Biochemist: The target is bacterial peptide methionine sulfoxide reductase MsrA: MKKILFFFIFIFNTSIFAQDLEKAYFAGGCFWCMEESFEKFDGVIDVTSGYSGGSTANPTYEEVTYSDTGHFETIEVIYDKNLTNYNKLLDHFWKNIDPFDERGQFCDKGYSYRSVAFYKFKQEKKAIDKSIEQLEEKFNKKIVTYVRKFDKFYKAENYHQNYYKEKFLNYLRYKKACGREKVLNNIWKS

The starting binder is a nanobody: QGQLVESGGGLVQPGGSLRLSCADAGDTFSLESAAWYRQAPGKERELVARIQRSGYTNYADFVKGRFTISRDNAKSTLYLQMNSLKPEDTAMYYCARLDVSDGSVRARLYWGQGTRVTVSA

Backbone model:
């Protein structure tokens, strides 16, 4: 019957078609700064600030910052594989952190501010390991960024999302006082 | 979730303008991450413009300032203002939004049905 075929076509037309989208996870200190940096990267479609790498379920910002949760301030990056790839995101990640800081990142010190490259797949781990080898040869220094298998991501509280736009003056004061860009220029532009 | 419904397509002469609209009939107050894609006959679907949850926008290189993506969160509506239209812009235009599923390692786009834009002399 023609009506049955129309019904199947209508249902099919409302379904989600897979675009080649993928998720990547990085910790590079303050997730406000990391969110801004990755949102501007070509091929990135969404960035979410949150927590990953620890054992505490559904942690709060206060717990991650001041308690032993094992979590890092982490971004979830959703990207289009037709426009970019994990290796390009990983290169961007390195160029936006201090990979020699054992204590945190820039002005933010503490376990939750340490840098981490998370991997979900074997090829991501291989890319991270190769990039570390190349960076250690280039700088003649040990890369201290953690390499972790991804498990779970917990979205941070809504007021942390889009902070660099919604709390723009506060963000600018923090960013200027932190000196992030000056340190990055000394590491990567020389 | 709701349905995405595009409108505002049509026939226009080269150099003309169109404003595409996409209404999200779902319960959300805002589109988290949304985009316009297009597909010309015999070609693959391609990104035209994206707007992220933050309001940050990206455009394909071929746009070169001719199109502007925007949204009205109060109306749950995405827009594409298209100026200086060229015959090469003839395509089916689709709005899409990010479908965020908890626990999934993959993300998906939720697509509208499309609206046709024809630019002909």

How does it sit?

Structural biologist: All structures and outcomes here are computed, not measured. Numbering runs sequentially along each chain, without an antibody scheme. The binder's CDR1 meets target I45 and D46, while CDR2 reaches E39 and forms a salt bridge to D46. CDR3 covers target L21 and I78 and hydrogen-bonds to K23.

Biochemist: Does L98E with S104G, both in CDR3, disrupt association with the target?

Structural biologist: Yes, predicted association is severely disrupted. Binder L98 rested against target D46 and I78, and S104's backbone bonded to target K23; now no reliable pose emerges. A carboxylate may suit that acidic and greasy patch poorly, though neither mutation is isolated.

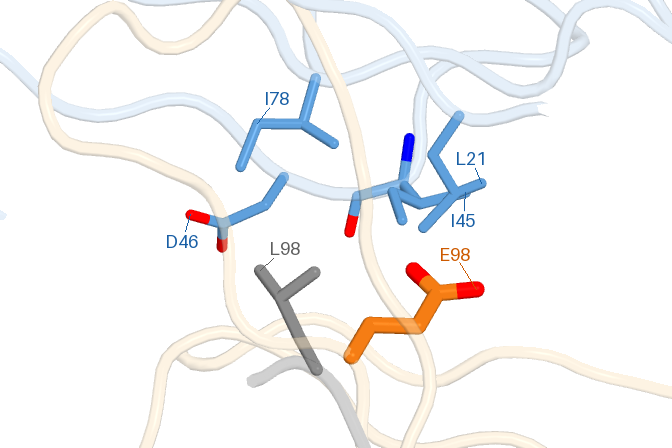
L98E overlaid on the earlier pose, with the old side chain gray, the new orange, and target L21, I45, D46 and I78 blue. Each close-up shows one of several predicted models, with close polar atoms joined by dashes; the text counts only contacts that most of the models share.

Biochemist: Describe the affinity change from S33A in CDR1 with A107W in CDR3.

Structural biologist: Predicted affinity falls. Binder S33 bonded to target I45's backbone, and A107 nestled against target L21 and I78. This design cannot be placed confidently; perhaps tryptophan is too large.

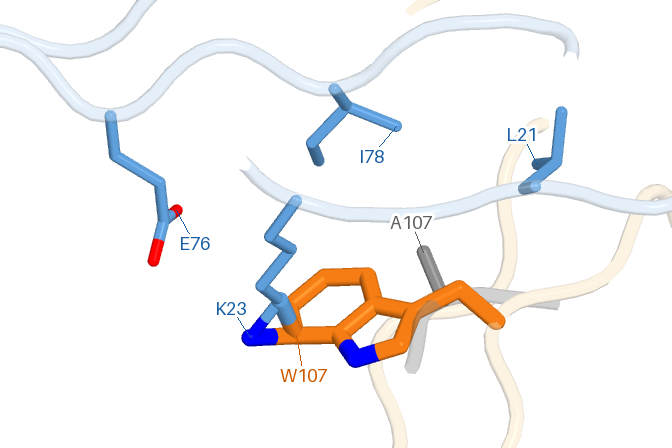
A107W beside target L21, K23, E76 and I78.

Biochemist: How do Q52A in CDR2 and L109Y in CDR3 affect the bound state?

Structural biologist: The modelled bound state is stabilised. Alanine gives up glutamine's backbone bonds to target E39 and V44 but still touches E39, whose backbone now bonds to binder R50. Tyrosine keeps leucine's contacts with target Q19 and L21 and adds I45. Either mutation could be responsible, and both enter the current lead.

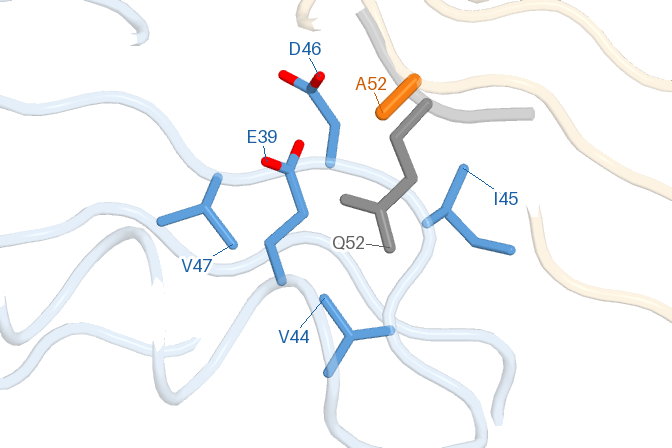
Q52A beside target E39, V44 and I45.

Biochemist: Do S33Y, L98W and S104Y disrupt association?

Structural biologist: Yes, severely, in the prediction. Binder S33 and L98 both met target D46, and S104 bonded to target K23. No dependable pose remains, possibly because the aromatic rings crowd the interface.

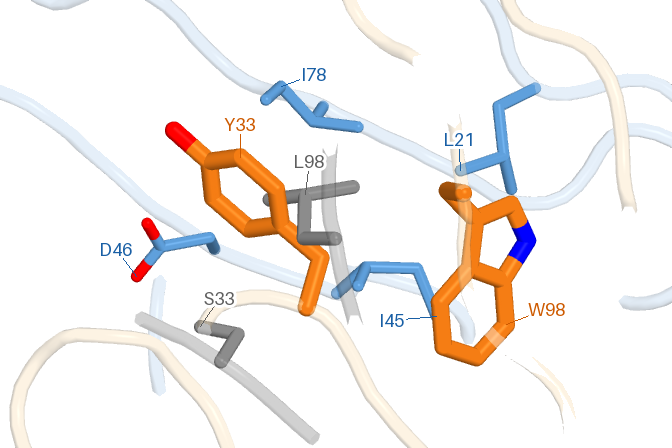
L98W and S33Y beside target L21, I45, D46 and I78.

Biochemist: What happens to affinity with S33K alone?

Structural biologist: Predicted affinity falls sharply. Serine hydrogen-bonded to target I45 and D46, whereas lysine leaves the pose uncertain. Its charge complements D46, so I suspect it simply lacks room.

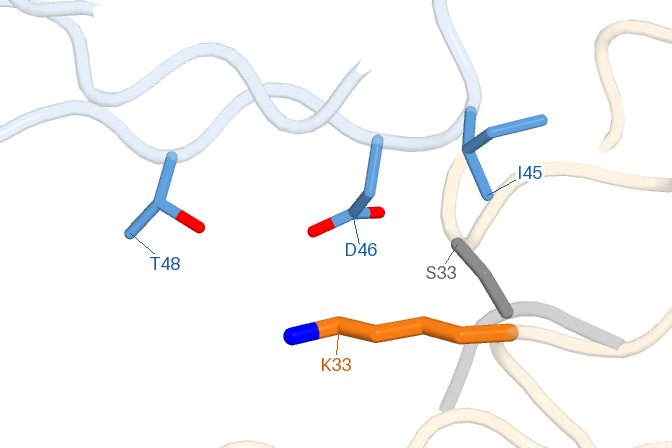
S33K overlaid on the earlier pose, beside target I45, D46 and T48.

Biochemist: How would you characterise the bound state with S33N plus V100I and A107M in CDR3?

Structural biologist: It is predicted to be greatly destabilised. Binder S33 bonded to target I45 and D46, V100 grazed target I78, and A107 lay against target L21 and I78. Each side chain grows, suggesting crowding, but there is no trustworthy pose to inspect.

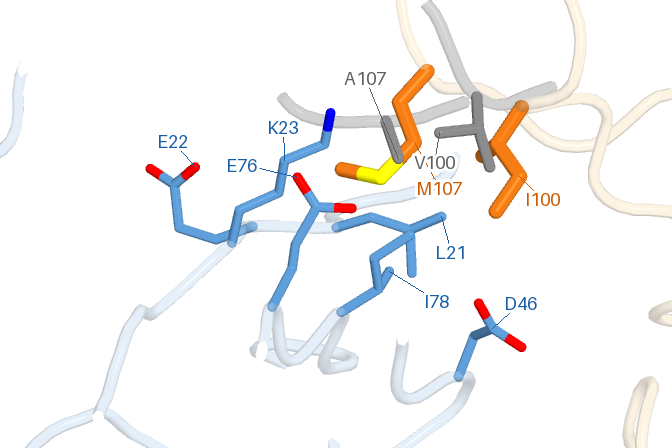
A107M and V100I beside target L21, K23 and I78.

Biochemist: Does G55E in CDR2, with S104W and V105Y in CDR3, disrupt association?

Structural biologist: No, predicted association is essentially unaffected, and the current lead stays. Binder positions 55 and 105 only skim the target before and after, which may explain their tolerance. Position 104 loses its backbone bond to target K23 without evident net cost.

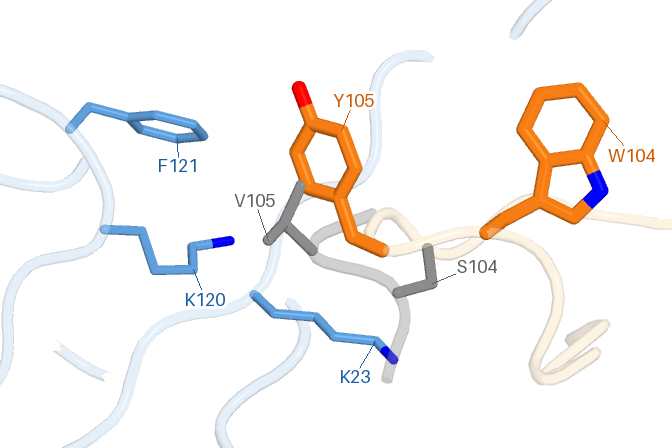
V105Y and S104W beside target K23, K120 and F121.

Biochemist: Describe the affinity change from V100S, D102P and R108Y, all in CDR3.

Structural biologist: Predicted affinity rises substantially. Position 100 trades a glancing contact with target I78 for a hydrogen bond to K23. Aspartate 102 had no stable partner, whereas proline lies against target T48, F153 and K155, and may stiffen the loop. Position 108 stays peripheral. Binder G103 and S104 also gain bonds to target E76 and K23, respectively. Credit cannot be divided, and all three mutations join the current lead.

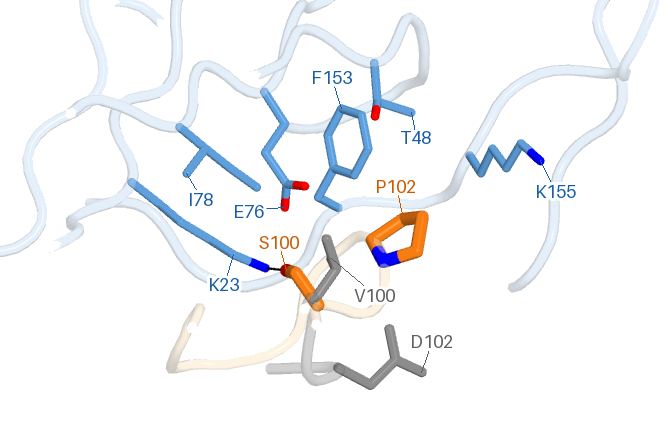
D102P and V100S, with the old binder overlaid on the new pose, beside target K23, T48, F153 and K155.

Biochemist: What do S100T and Y109M do to the bound state?

Structural biologist: It is destabilised in the model. Threonine keeps the bond to target K23 and adds contact with I78. Methionine touches target Q19 and L21 but lacks tyrosine's reach to I45, a possible cause.

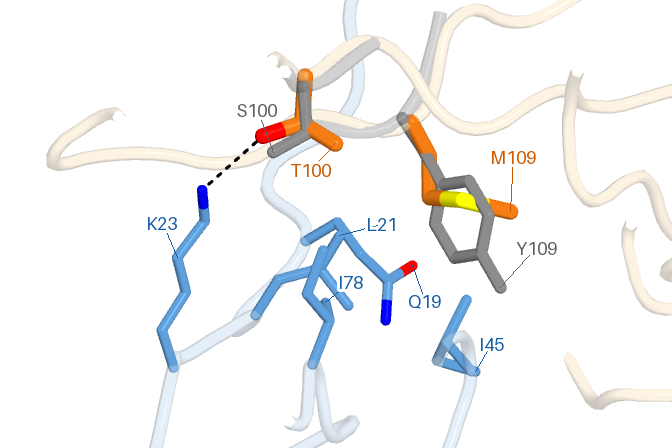
Y109M and S100T beside target Q19, L21, K23, I45 and I78.

Biochemist: Does S33A alone disrupt association?

Structural biologist: No, predicted association is promoted, and alanine joins the current lead. Serine's bonds to target I45 and D46 vanish, but alanine sits against D46, and binder R53 gains packing and a backbone bond there. A small side chain may let its neighbours settle closer. This also casts suspicion on A107W in the earlier pairing, although the background differed.

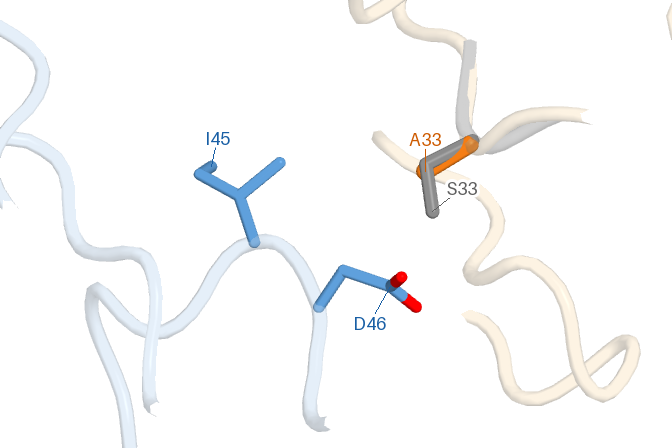
S33A beside target I45 and D46.

Biochemist: How does affinity respond to S54D in CDR2 with G103H in CDR3?

Structural biologist: Predicted affinity drops steeply. Serine hydrogen-bonded to target E39; aspartate puts negative charge near E35 and E39, and repulsion may outweigh its new salt bridge to target K165. Histidine also loses glycine's backbone bond to target E76, so both could contribute.

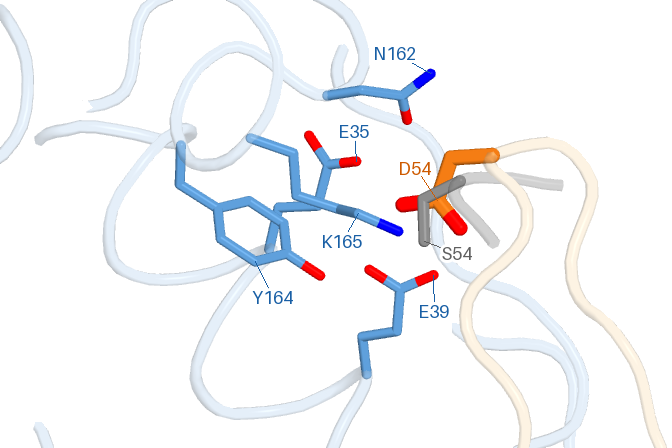
S54D beside target E35, E39, N162 and K165.

Biochemist: How would you characterise the impact of G103S?

Structural biologist: The computed bound state is destabilised. The bond to target E76 disappears again, and binder P102 leaves target F153 and K155. Glycine may permit a loop shape that serine and histidine resist.

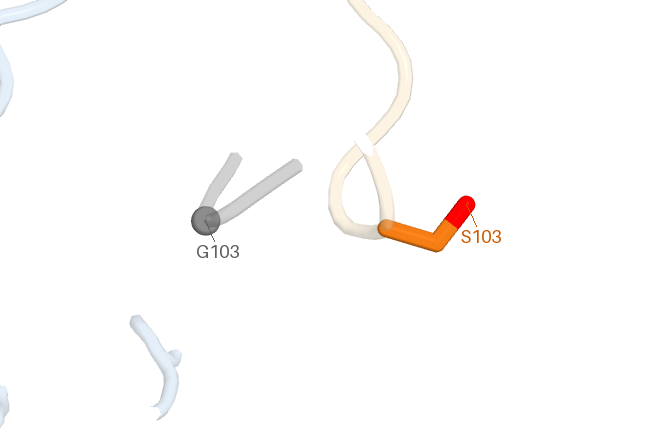
G103S, with the old binder overlaid on the new pose.

Biochemist: Do P102D and R106P, in CDR3, disrupt association?

Structural biologist: Yes, predicted association is disrupted. Position 102 exchanges its packing against target T48, F153 and K155 for a backbone bond to K23, while binder G103 releases target E76. Position 106 only brushes target K23 either way, so the lost packing seems the likelier cause.

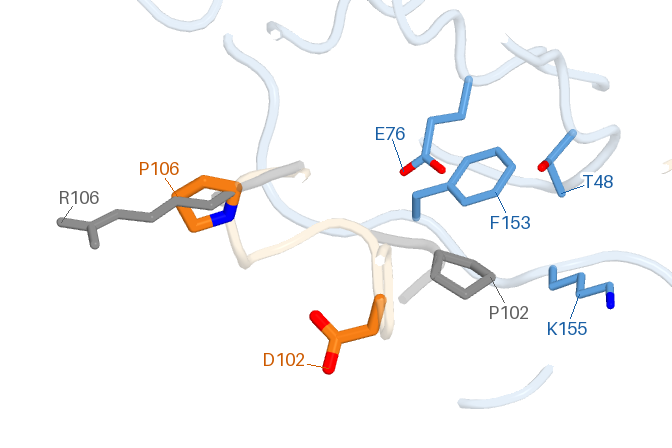
P102D and R106P with target T48, E76, F153 and K155.

Biochemist: Describe the affinity change from Y56F in CDR2 with S104R.

Structural biologist: Predicted affinity falls. Phenylalanine preserves the ring's contacts with target E39 and K40. Arginine keeps the backbone bond to target K23 but loses serine's side-chain bond, and binder R50 loses its bond to target I45. Either loss might matter.

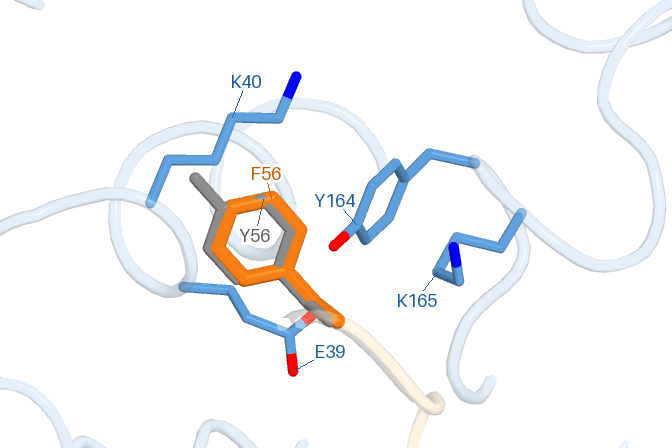
Y56F beside target E39, K40, Y164 and K165.

Biochemist: How do S54Q, V105R and A107V affect the bound state?

Structural biologist: It is predicted to be destabilised. Glutamine swaps serine's bond to target E39 for bonds to V47 and N162. Position 105 loses its faint contacts, while valine 107 adds target E22 and K23 to alanine's L21 and I78. Binder A52, N58 and L98 each lose a contact, suggesting that the larger residues shift the fit.

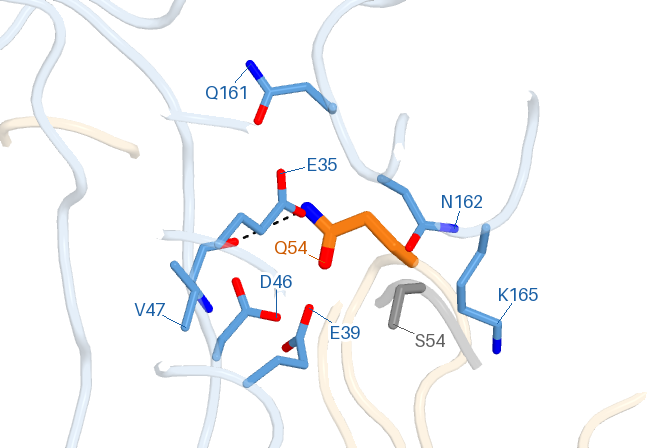
S54Q beside target E39, V47, N162 and K165.

Biochemist: Does P102D alone disrupt association?

Structural biologist: Yes, modelled association is disrupted. Proline's contacts with target T48, F153 and K155 go, and aspartate finds no lasting partner. Neighbouring bonds to target K23 and E76 also disappear, suggesting that proline both packs and organises the loop.

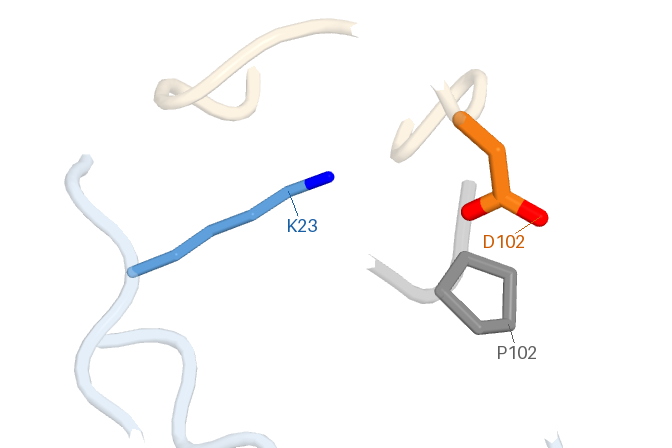
P102D, with the old binder overlaid on the new pose, beside target K23.

Biochemist: Which design is best overall?

Structural biologist: The one carrying S33A, Q52A, V100S, D102P, R108Y and L109Y, predicted to bind far better than the start, with a confidently modelled interface: QGQLVESGGGLVQPGGSLRLSCADAGDTFSLEAAAWYRQAPGKERELVARIARSGYTNYADFVKGRFTISRDNAKSTLYLQMNSLKPEDTAMYYCARLDSSPGSVRAYYYWGQGTRVTVSA

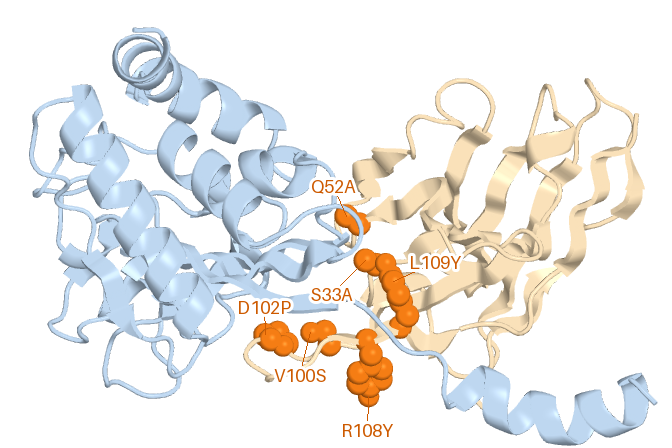
The final complex, with the target pale blue, the binder pale orange and the mutated side chains as orange spheres.

Biochemist: What does this target want from a binder?

Structural biologist: The predictions favour alanine at binder position 33 against target D46, proline at 102 against target T48, F153 and K155, and glycine at 103 bonding to target E76. Single mutations support each choice.

Grouped mutations suggest, less firmly, serines at binder 100 and 104 for target K23, and alanine at 52 and serine at 54 for target E39. They also favour binder L98, A107 and Y109 over the target's hydrophobic L21, I45 and I78. Binder R50 and R53, never varied, supply hydrogen bonds to the target's backbone and the salt bridge to its D46.

The predictions argue against bulk at binder 33 or 107, acidic residues at 54, 98 or 102, and replacing glycine 103.